Side-chain replacements in an antibody Fv against RsfS

The binder covered a mixed surface on the bacterial ribosomal silencing factor RsfS, where aromatic and aliphatic side chains from strands and helices lay beside a charged loop.

Target sequence: MTPMEKARLCLATILERKAVDPVLLHVEGLTTVADYFLITGGNSTRQVQAISRHLQRTLKDKGVKAYGVEGEQEGRWVLLDYGEVVIHVFYQPVREFYDLEGLWVEAPEVSLET

Starting Fv: VH: QVQLQESGPGLVKPSETLSLTCTVSGFSRTSDLVHWVRQAPGKGLEWLGVILLYDPTLYNTPFTSRLTISVDTSKNQFSLKLSSVTAADTAVYYCARGTLLFLYHWGQGTLVTVSS VL: EIVLTQSPDFQSVTPKEKVTITCRASQSVLDFLHWYQQKPDQSPKLLIKHATTLVSGIPSRFSGSGSGTDFTLTINSLEAEDAATYYCQQYRKSPLTFGQGTKLEIK

Predicted structure:
């Protein structure tokens, strides 16, 4: 599975739980930690947790395991590390504080159309 | 167990650059943010910035032109540089570690005095 | 930036009494507010996170309440060791800001 294929799978999966305003950034060459950042949110801490759990279950069923998951218990900012793809799921008000997509202004946004 | 230790010169001349390091033991790249906060003598706390998990830094707006926060992951060291200092920059400087949202492990702080 | 205004700035208190410290935000911060304790010559210590959640290891005499713009830290039965400066801090909007502090001294 290529990094782009993994990123698209993650995107499709989070949308099944109504992830809010997803943004996919191509960060290869701008950082060494991943090839893609997927940034999204939920309108409640429970929705954030549901997105995170659904993502993990779906990827596990396809043989893709997370290297790490942080913040899921609080549901305010969840980080899921899948190696080439790092997913950020925010409770939307926390997203406004960090503005990760604004910090990565040089990263091309990947089209979300299938 | 997490420990944070600030270090740097105690005295800096006006117009020069203040340079500090924070050594963090037990740091996890996926779980930890490192913030810098300062406190002028007898005054309150002032947030300077945070280095995020993937090396963009979020700065407090008044400091964006003078402040650089960076990390050397091979040494588990976080650095702060504040250029063009004045007496108003005299403070105890803290590095602090937290999870994604709050600061729960603070270093002991280091006093930096800006004096001619 | 969001300004946090604490009240009072200073209070002289008697052990065993109930102490109330308030924090008012210039705009809503939801429950994105923390309380810190700083004893003399020490680093700040997190007491309450997310307005109401007591941090593990903090004595149960401490409690937090409020949401939006008005927040309260309560010490229900003051101990001598609680003499310190208390700060609220918001994380709703960048930059992170702290209240000016409330200093408690023992009579």
């Amino acid at each position: 599975m290529t990094p782009m294929e993994k990123a698209r799978l993650c995107l499709a999966t989070i949308l099944e739980r109504k992830a809010v305003d997803p943004v996919l950034l191509h960060v290869e060459g701008l950082t060494t930690v991943a090839d893609y950042f997927l940034i999204t949110g939920g309108n409640s801490t429970r929705q954030v947790q549901a997105i995170s759990r659904h993502l993990q279950r779906t990827l596990k069923d396809k043989g893709v395991k997370a290297y790490g998951v942080e913040g899921e218990q609080e549901g305010r900012w969840v980080l899921l590390d899948y190696g080439e793809v790092v997913i950020h799921v925010f409770y939307q008000p926390v997203r406004e504080f960090y503005d990760l997509e604004g910090l990565w202004v040089e990263a091309p946004e990947v089209s979300l159309e299938t | 167990q997490v420990q944070l230790q600030e270090s740097g010169p105690g005295l800096v001349k006006p117009s020069e650059t203040l340079s500090l390091t924070c050594t963090v033991s037990g740091f996890s790249r996926t779980s930890d943010l490192v913030h810098w906060v300062r406190q002028a003598p007898g005054k309150g706390l002032e947030w300077l910035g945070v280095i995020l998990l993937y090396d963009p830094t979020l700065y407090n707006t008044p400091f964006t032109s003078r402040l650089t926060i960076s990390v050397d992951t091979s040494k588990n060291q976080f650095s702060l540089k504040l250029s063009s200092v004045t007496a108003a920059d005299t403070a105890v400087y803290y590095c602090a570690r937290g999870t994604l949202l709050f600061l729960y492990h603070w270093g002991q702080g280091t006093l930096v005095t800006v004096s001619s | 930036e969001i300004v946090l205004t604490q009240s009072p700035d200073f209070q002289s208190v008697t052990p065993k009494e109930k102490v109330t410290i308030t924090c008012r935000a210039s705009q809503s911060v939801l429950d994105f507010l923390h309380w810190y304790q700083q004893k003399p010559d020490q680093s700040p210590k997190l007491l309450i996170k997310h307005a109401t959640t007591l941090v593990s290891g903090i004595p149960s005499r401490f409690s937090g309440s409020g949401s939006g713009t008005d927040f309260t830290l309560t010490i229900n039965s003051l101990e001598a060791e609680d003499a310190a400066t208390y700060y609220c801090q918001q994380y709703r909007k960048s930059p992170l800001t702290f209240g000016q502090g409330t200093k408690l001294e023992i009579k």

All structures and outcomes here were computed, and no statement about binding was tested by experiment. Residues were numbered sequentially along each chain, without an antibody numbering scheme.

At the start, the light chain covered target Y91, P93, V94 and F97 and formed salt bridges with target E74, R76 and E96. The heavy-chain loops reached target residues including V33, E70, W77, Y98, L103 and W104.

Trial 1, heavy-chain L to D at position 101, was predicted to improve binding and was kept. The leucine in CDR-H3 had rested against target R76, whereas the aspartate only grazed R76 and Y98. Elsewhere, heavy-chain T30 met target E70, heavy-chain Y54 met target D81, and heavy-chain D55 hydrogen-bonded to target H88. A carboxylate may have suited the nearby arginine, or the benefit may have come from those other contacts.

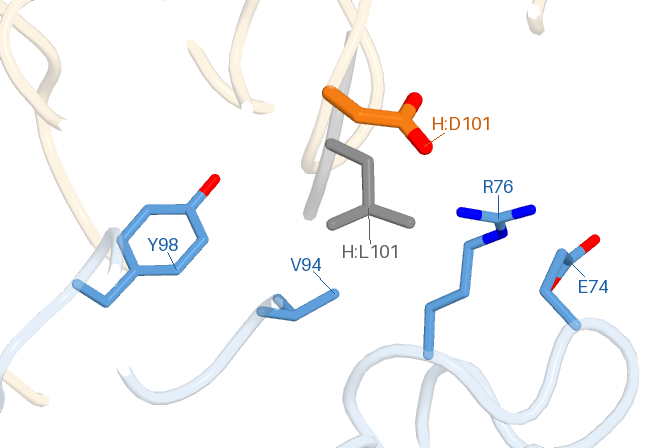
Heavy-chain L to D at position 101, with the old side chain gray, the new one orange, and target E74, R76, V94 and Y98 blue. These views use one predicted model apiece and draw its polar contacts as dashes; the text follows the consensus of the predictions, so the two can differ.

Trial 2 combined heavy-chain L to R at position 52 with light-chain R to F at position 92. The pair was superior by the score and was carried forward. In CDR-H2, the arginine retained the leucine's contact with target W77 but lost Y98. In CDR-L3, the phenylalanine stayed against target P93, giving up a hydrogen bond to its backbone and the salt bridge to E96. Heavy-chain S31 and D55 gained hydrogen bonds to target E70 and Y98 respectively, while heavy-chain Y54 left target L79 and D81. Neither replacement could be credited alone.

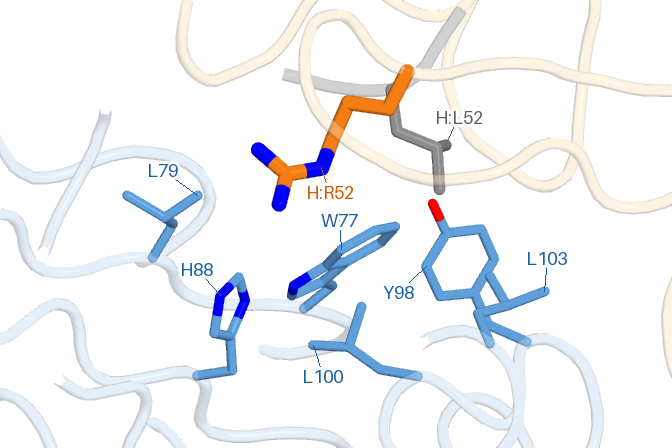
Heavy-chain L to R at position 52, near target W77, L79, H88 and Y98.

In trial 3, heavy-chain L to W at position 100 and light-chain S to F at position 94 made a much poorer predicted binder. The CDR-H3 leucine had sat among target W77, F97 and Y98, and the tryptophan met R76, W77 and V94 instead. Light-chain position 94 still touched target F97. The two large rings may have crowded this aromatic patch, and neither was kept.

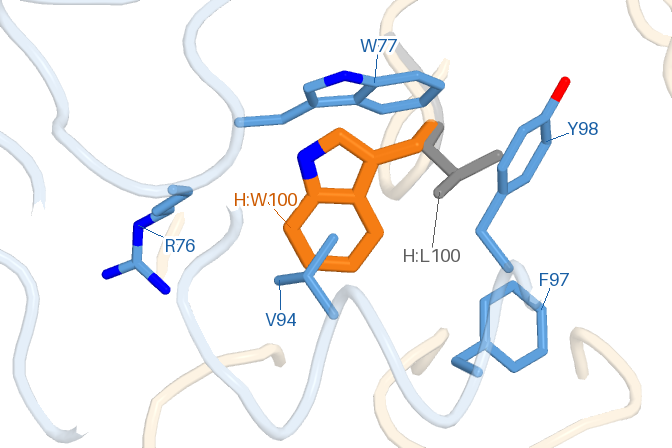
Heavy-chain L to W at position 100, with target R76, W77, V94, F97 and Y98.

Trial 4, light-chain K to M at position 93, was inferior by the score and was dropped. Both side chains merely brushed target F97 from CDR-L3, so the contacts did not explain the loss.

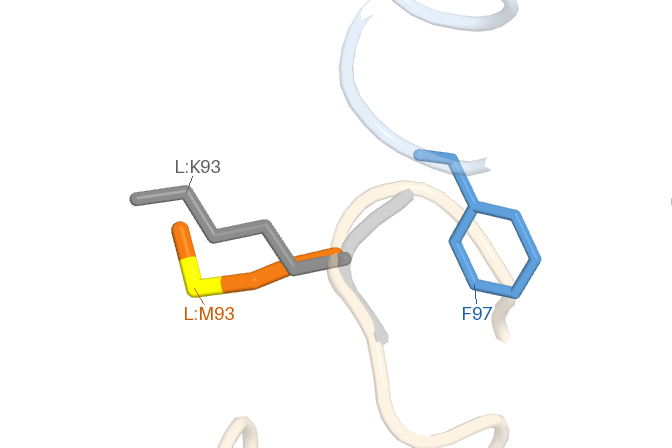
Light-chain K to M at position 93, beside target F97.

With light-chain S to G at position 94 in trial 5, the modelled interaction got far weaker. The serine had lain against target F97, and the variant could not be placed reliably. Glycine removes the side chain and frees the backbone, which may have loosened CDR-L3. Serine stayed.

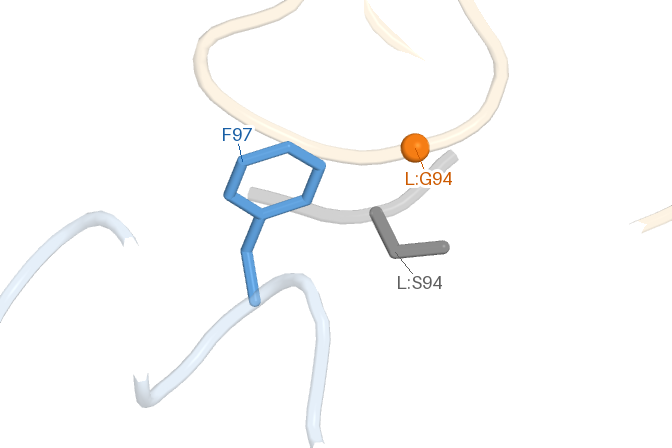
Light-chain S to G at position 94, beside target F97.

Trial 6 made two heavy-chain replacements, R to Y at position 52 and T to F at position 57, and was predicted to bind much more weakly than the best design so far. The arginine had contacted target W77, while the threonine had scarcely reached target L103. The new binding geometry was uncertain, so excess aromatic bulk in CDR-H2 was only a possible cause. Both were discarded.

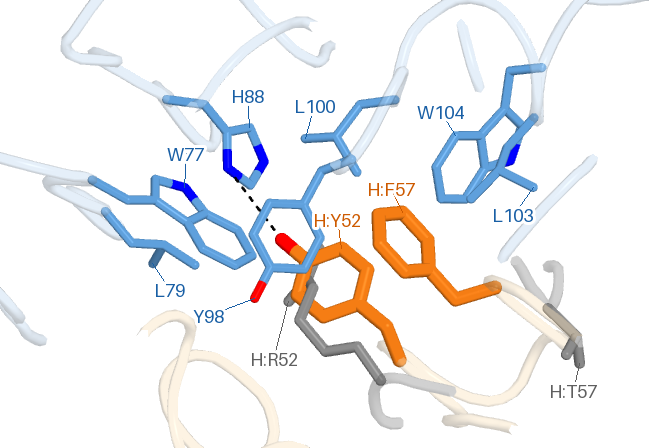
Heavy-chain R to Y at position 52 and T to F at position 57, near target W77, Y98, L103 and W104.

Trial 7, heavy-chain D to E at position 55, was predicted to impair binding severely. The CDR-H2 aspartate had hydrogen-bonded to target Y98 and W104, and no dependable pose emerged with glutamate. Since the charge was unchanged, the extra methylene probably put the carboxylate out of register with those partners. Aspartate was retained.

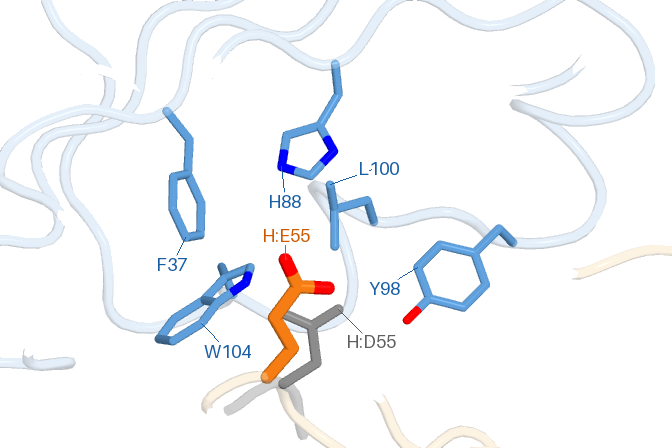
Heavy-chain D to E at position 55, with target F37, H88, Y98, L100 and W104.

In trial 8, light-chain F to T at position 32 was far inferior by the score and was set aside. The CDR-L1 ring had covered target Y91, P93 and V94. The variant's placement was unreliable, but a short, polar, beta-branched side chain would plausibly cover that hydrophobic patch poorly.

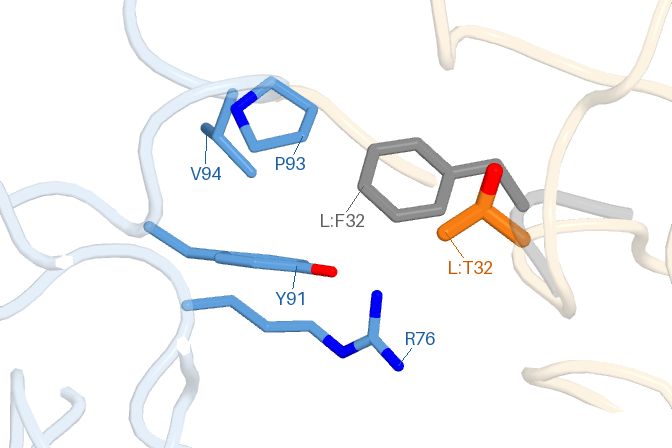
Light-chain F to T at position 32, laid onto the earlier design's pose, with target R76, Y91, P93 and V94.

Trial 9 paired heavy-chain P to V at position 56 with heavy-chain L to P at position 100, and the modelled interaction became much weaker. The original proline had lain against target L103 and W104, and the leucine against target W77, F97 and Y98. The new contacts could not be assigned with confidence. Removing one proline and adding another could have reshaped either loop, and the pair was rejected.

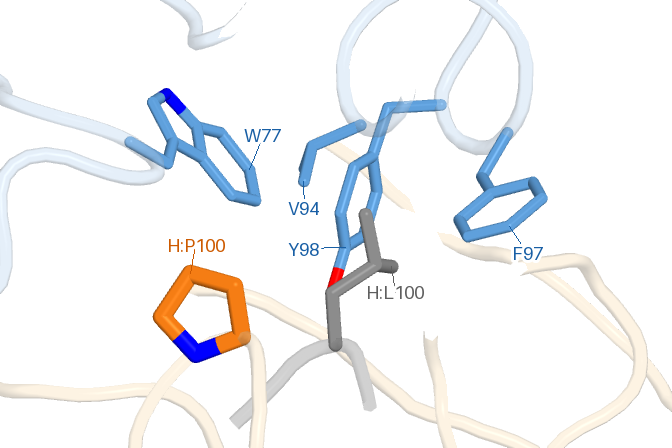
Heavy-chain L to P at position 100, with target W77, V94, F97 and Y98.

Trial 10 made two light-chain replacements, F to L at position 32 and F to R at position 92. It was predicted to bind more tightly and became the best design so far. The leucine held on to target P93 but lost Y91 and V94. The restored arginine exchanged packing against target P93 for the salt bridge to E96, and light-chain L96 gained contact with target F97. The recovered charge pair may have outweighed the lost ring contacts, although the replacements were not tested separately.

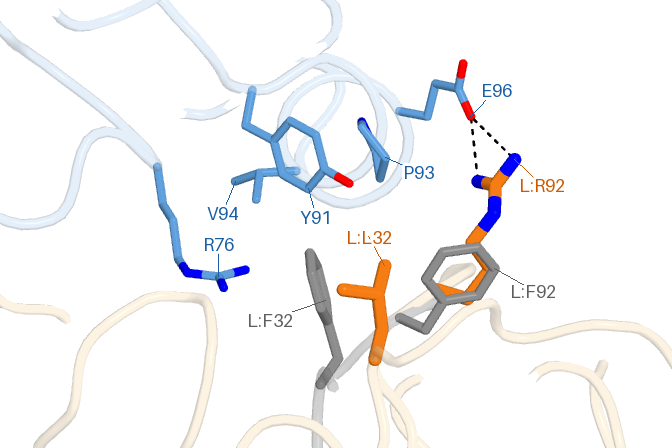
Light-chain F to L at position 32 and F to R at position 92, with target R76, Y91, P93, V94 and E96.

Trial 11, light-chain L to V at position 32, gave a far poorer predicted binder, so leucine stayed. It had touched target P93, whereas the valine variant had no trustworthy pose. Valine resembles threonine in shape but is nonpolar, which suggested that short reach or beta-branching mattered more here than polarity.

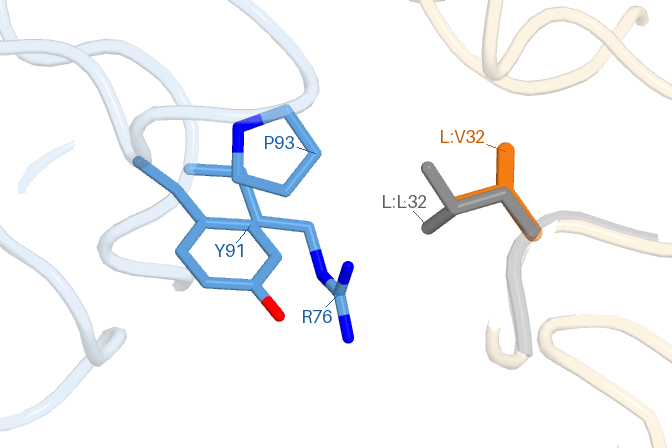
Light-chain L to V at position 32, laid onto the earlier design's pose, with target R76, Y91 and P93.

In trial 12, light-chain R to G at position 92 and S to T at position 94 were predicted to impair binding greatly and were not kept. The arginine had paired with target E96 and the serine had touched target F97. The variant's geometry was uncertain. Loss of the charge, a looser loop or the added methyl group could each have contributed.

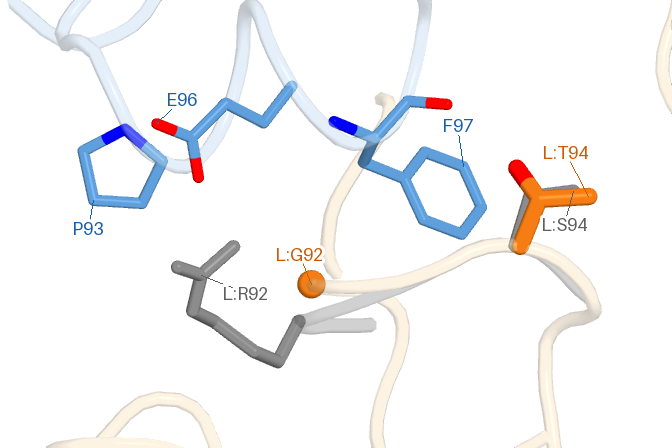
Light-chain R to G at position 92 and S to T at position 94, laid onto the earlier design's pose, with target P93, E96 and F97.

Trial 13, heavy-chain P to V at position 56 alone, was far inferior by the score. This replacement was thus harmful without its partner from trial 9. No reliable pose showed why, but proline's rigid ring may have held CDR-H2 against target L103 and W104. Proline remained.

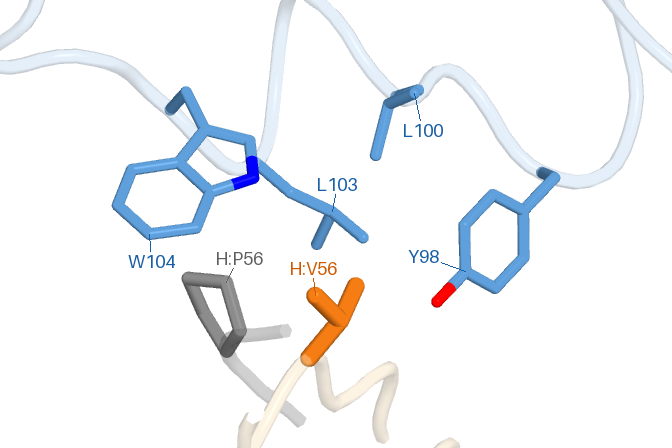
Heavy-chain P to V at position 56, laid onto the earlier design's pose, with target Y98, L100, L103 and W104.

With heavy-chain D to T at position 101, trial 14 was predicted to bind far more weakly and was discarded. The aspartate had only skimmed target R76, and the threonine made no consistent contact. So small a contact change did not account for the loss, though together with trial 1 it suggested a preference for negative charge here.

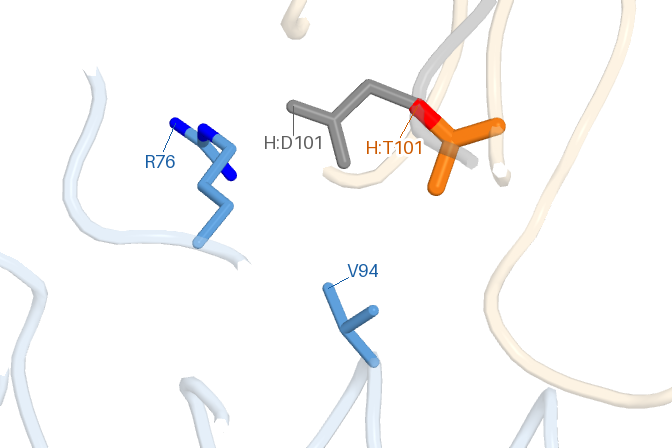
Heavy-chain D to T at position 101, with target R76 and V94.

Trial 15, heavy-chain L to D at position 103, strengthened the modelled interaction and was kept. Neither side chain made lasting contact with the target, but neighbours in CDR-H3 changed partners. Heavy-chain D101 now met target G71 and hydrogen-bonded to the backbone of E74, while heavy-chain L100 gained target E70 and lost Y98. Light-chain Y91 lost its hydrogen bond to target R76. The benefit was probably indirect, through the seating of the loop.

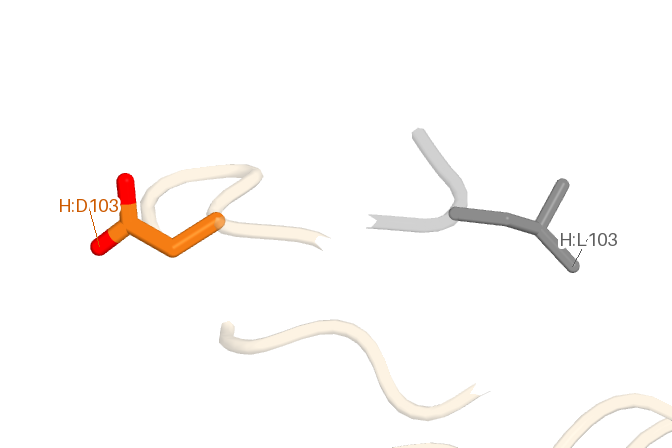
Heavy-chain L to D at position 103, with the old binder laid onto the new pose and no target residue close enough to draw.

Trial 16 combined heavy-chain Y to I at position 54 with heavy-chain L to N at position 100, giving a poorer predicted binder that was not kept. The isoleucine preserved contact with target V33. The asparagine still met target E70 and W77 and added a hydrogen bond to the W77 backbone. Light-chain H50 gained a hydrogen bond to target E74, and heavy-chain D55 reached target L100. However, D55 lost its packing and hydrogen bond with target Y98, and heavy-chain S31 lost its bond to target E70. These losses may have outweighed the gains.

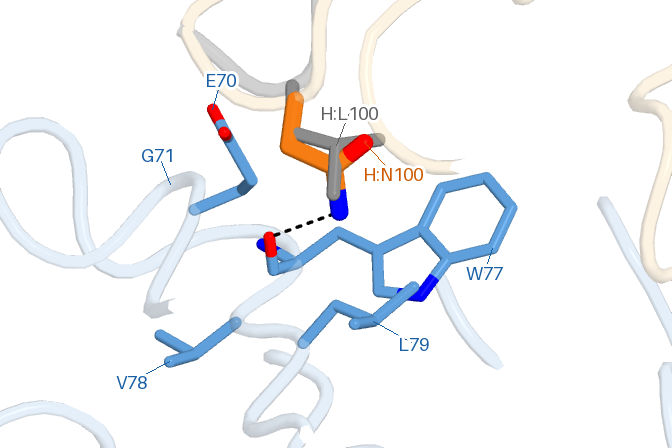
Heavy-chain L to N at position 100, with target E70, G71, W77, V78 and L79.

The best design overall came from trial 15. It was a far better predicted binder than the start, with a confidently modelled interface. It carried heavy-chain L to R at position 52, L to D at position 101 and L to D at position 103, plus light-chain F to L at position 32.

Final Fv: VH: QVQLQESGPGLVKPSETLSLTCTVSGFSRTSDLVHWVRQAPGKGLEWLGVIRLYDPTLYNTPFTSRLTISVDTSKNQFSLKLSSVTAADTAVYYCARGTLDFDYHWGQGTLVTVSS VL: EIVLTQSPDFQSVTPKEKVTITCRASQSVLDLLHWYQQKPDQSPKLLIKHATTLVSGIPSRFSGSGSGTDFTLTINSLEAEDAATYYCQQYRKSPLTFGQGTKLEIK

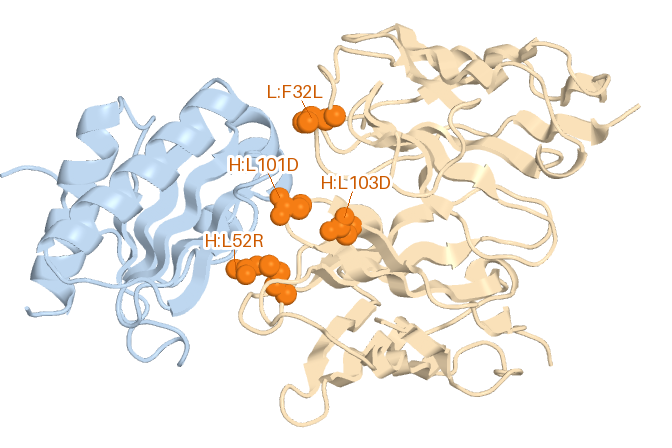
The final complex, with the target pale blue, the binder pale orange and side chains that differ from the start as orange spheres.

The predictions favored hydrophobic cover of moderate size, bordered by well-placed polar groups. On the heavy chain, that meant L33, R52 and L100 against target W77, L58 against target F97 and Y98, and proline at position 56 against target L103 and W104. Aspartate was preferred at heavy-chain position 55, where it bonded to target Y98 and W104, and at positions 101 and 103 in CDR-H3. On the light chain, they favored leucine or phenylalanine at position 32 over target P93 and V94, serine at position 94 beside target F97, and lysine over methionine at position 93. Light-chain D31, K49 and R92 supplied opposite charges for target R76, E74 and E96 respectively.

The predictions disfavored short beta-branched residues at light-chain position 32, glycine at light-chain position 94, a longer acid at heavy-chain position 55 and valine at heavy-chain position 56. Added aromatic bulk around target W77 and F97 and replacements of heavy-chain L100 also fared poorly, though only paired replacements supported those cautions.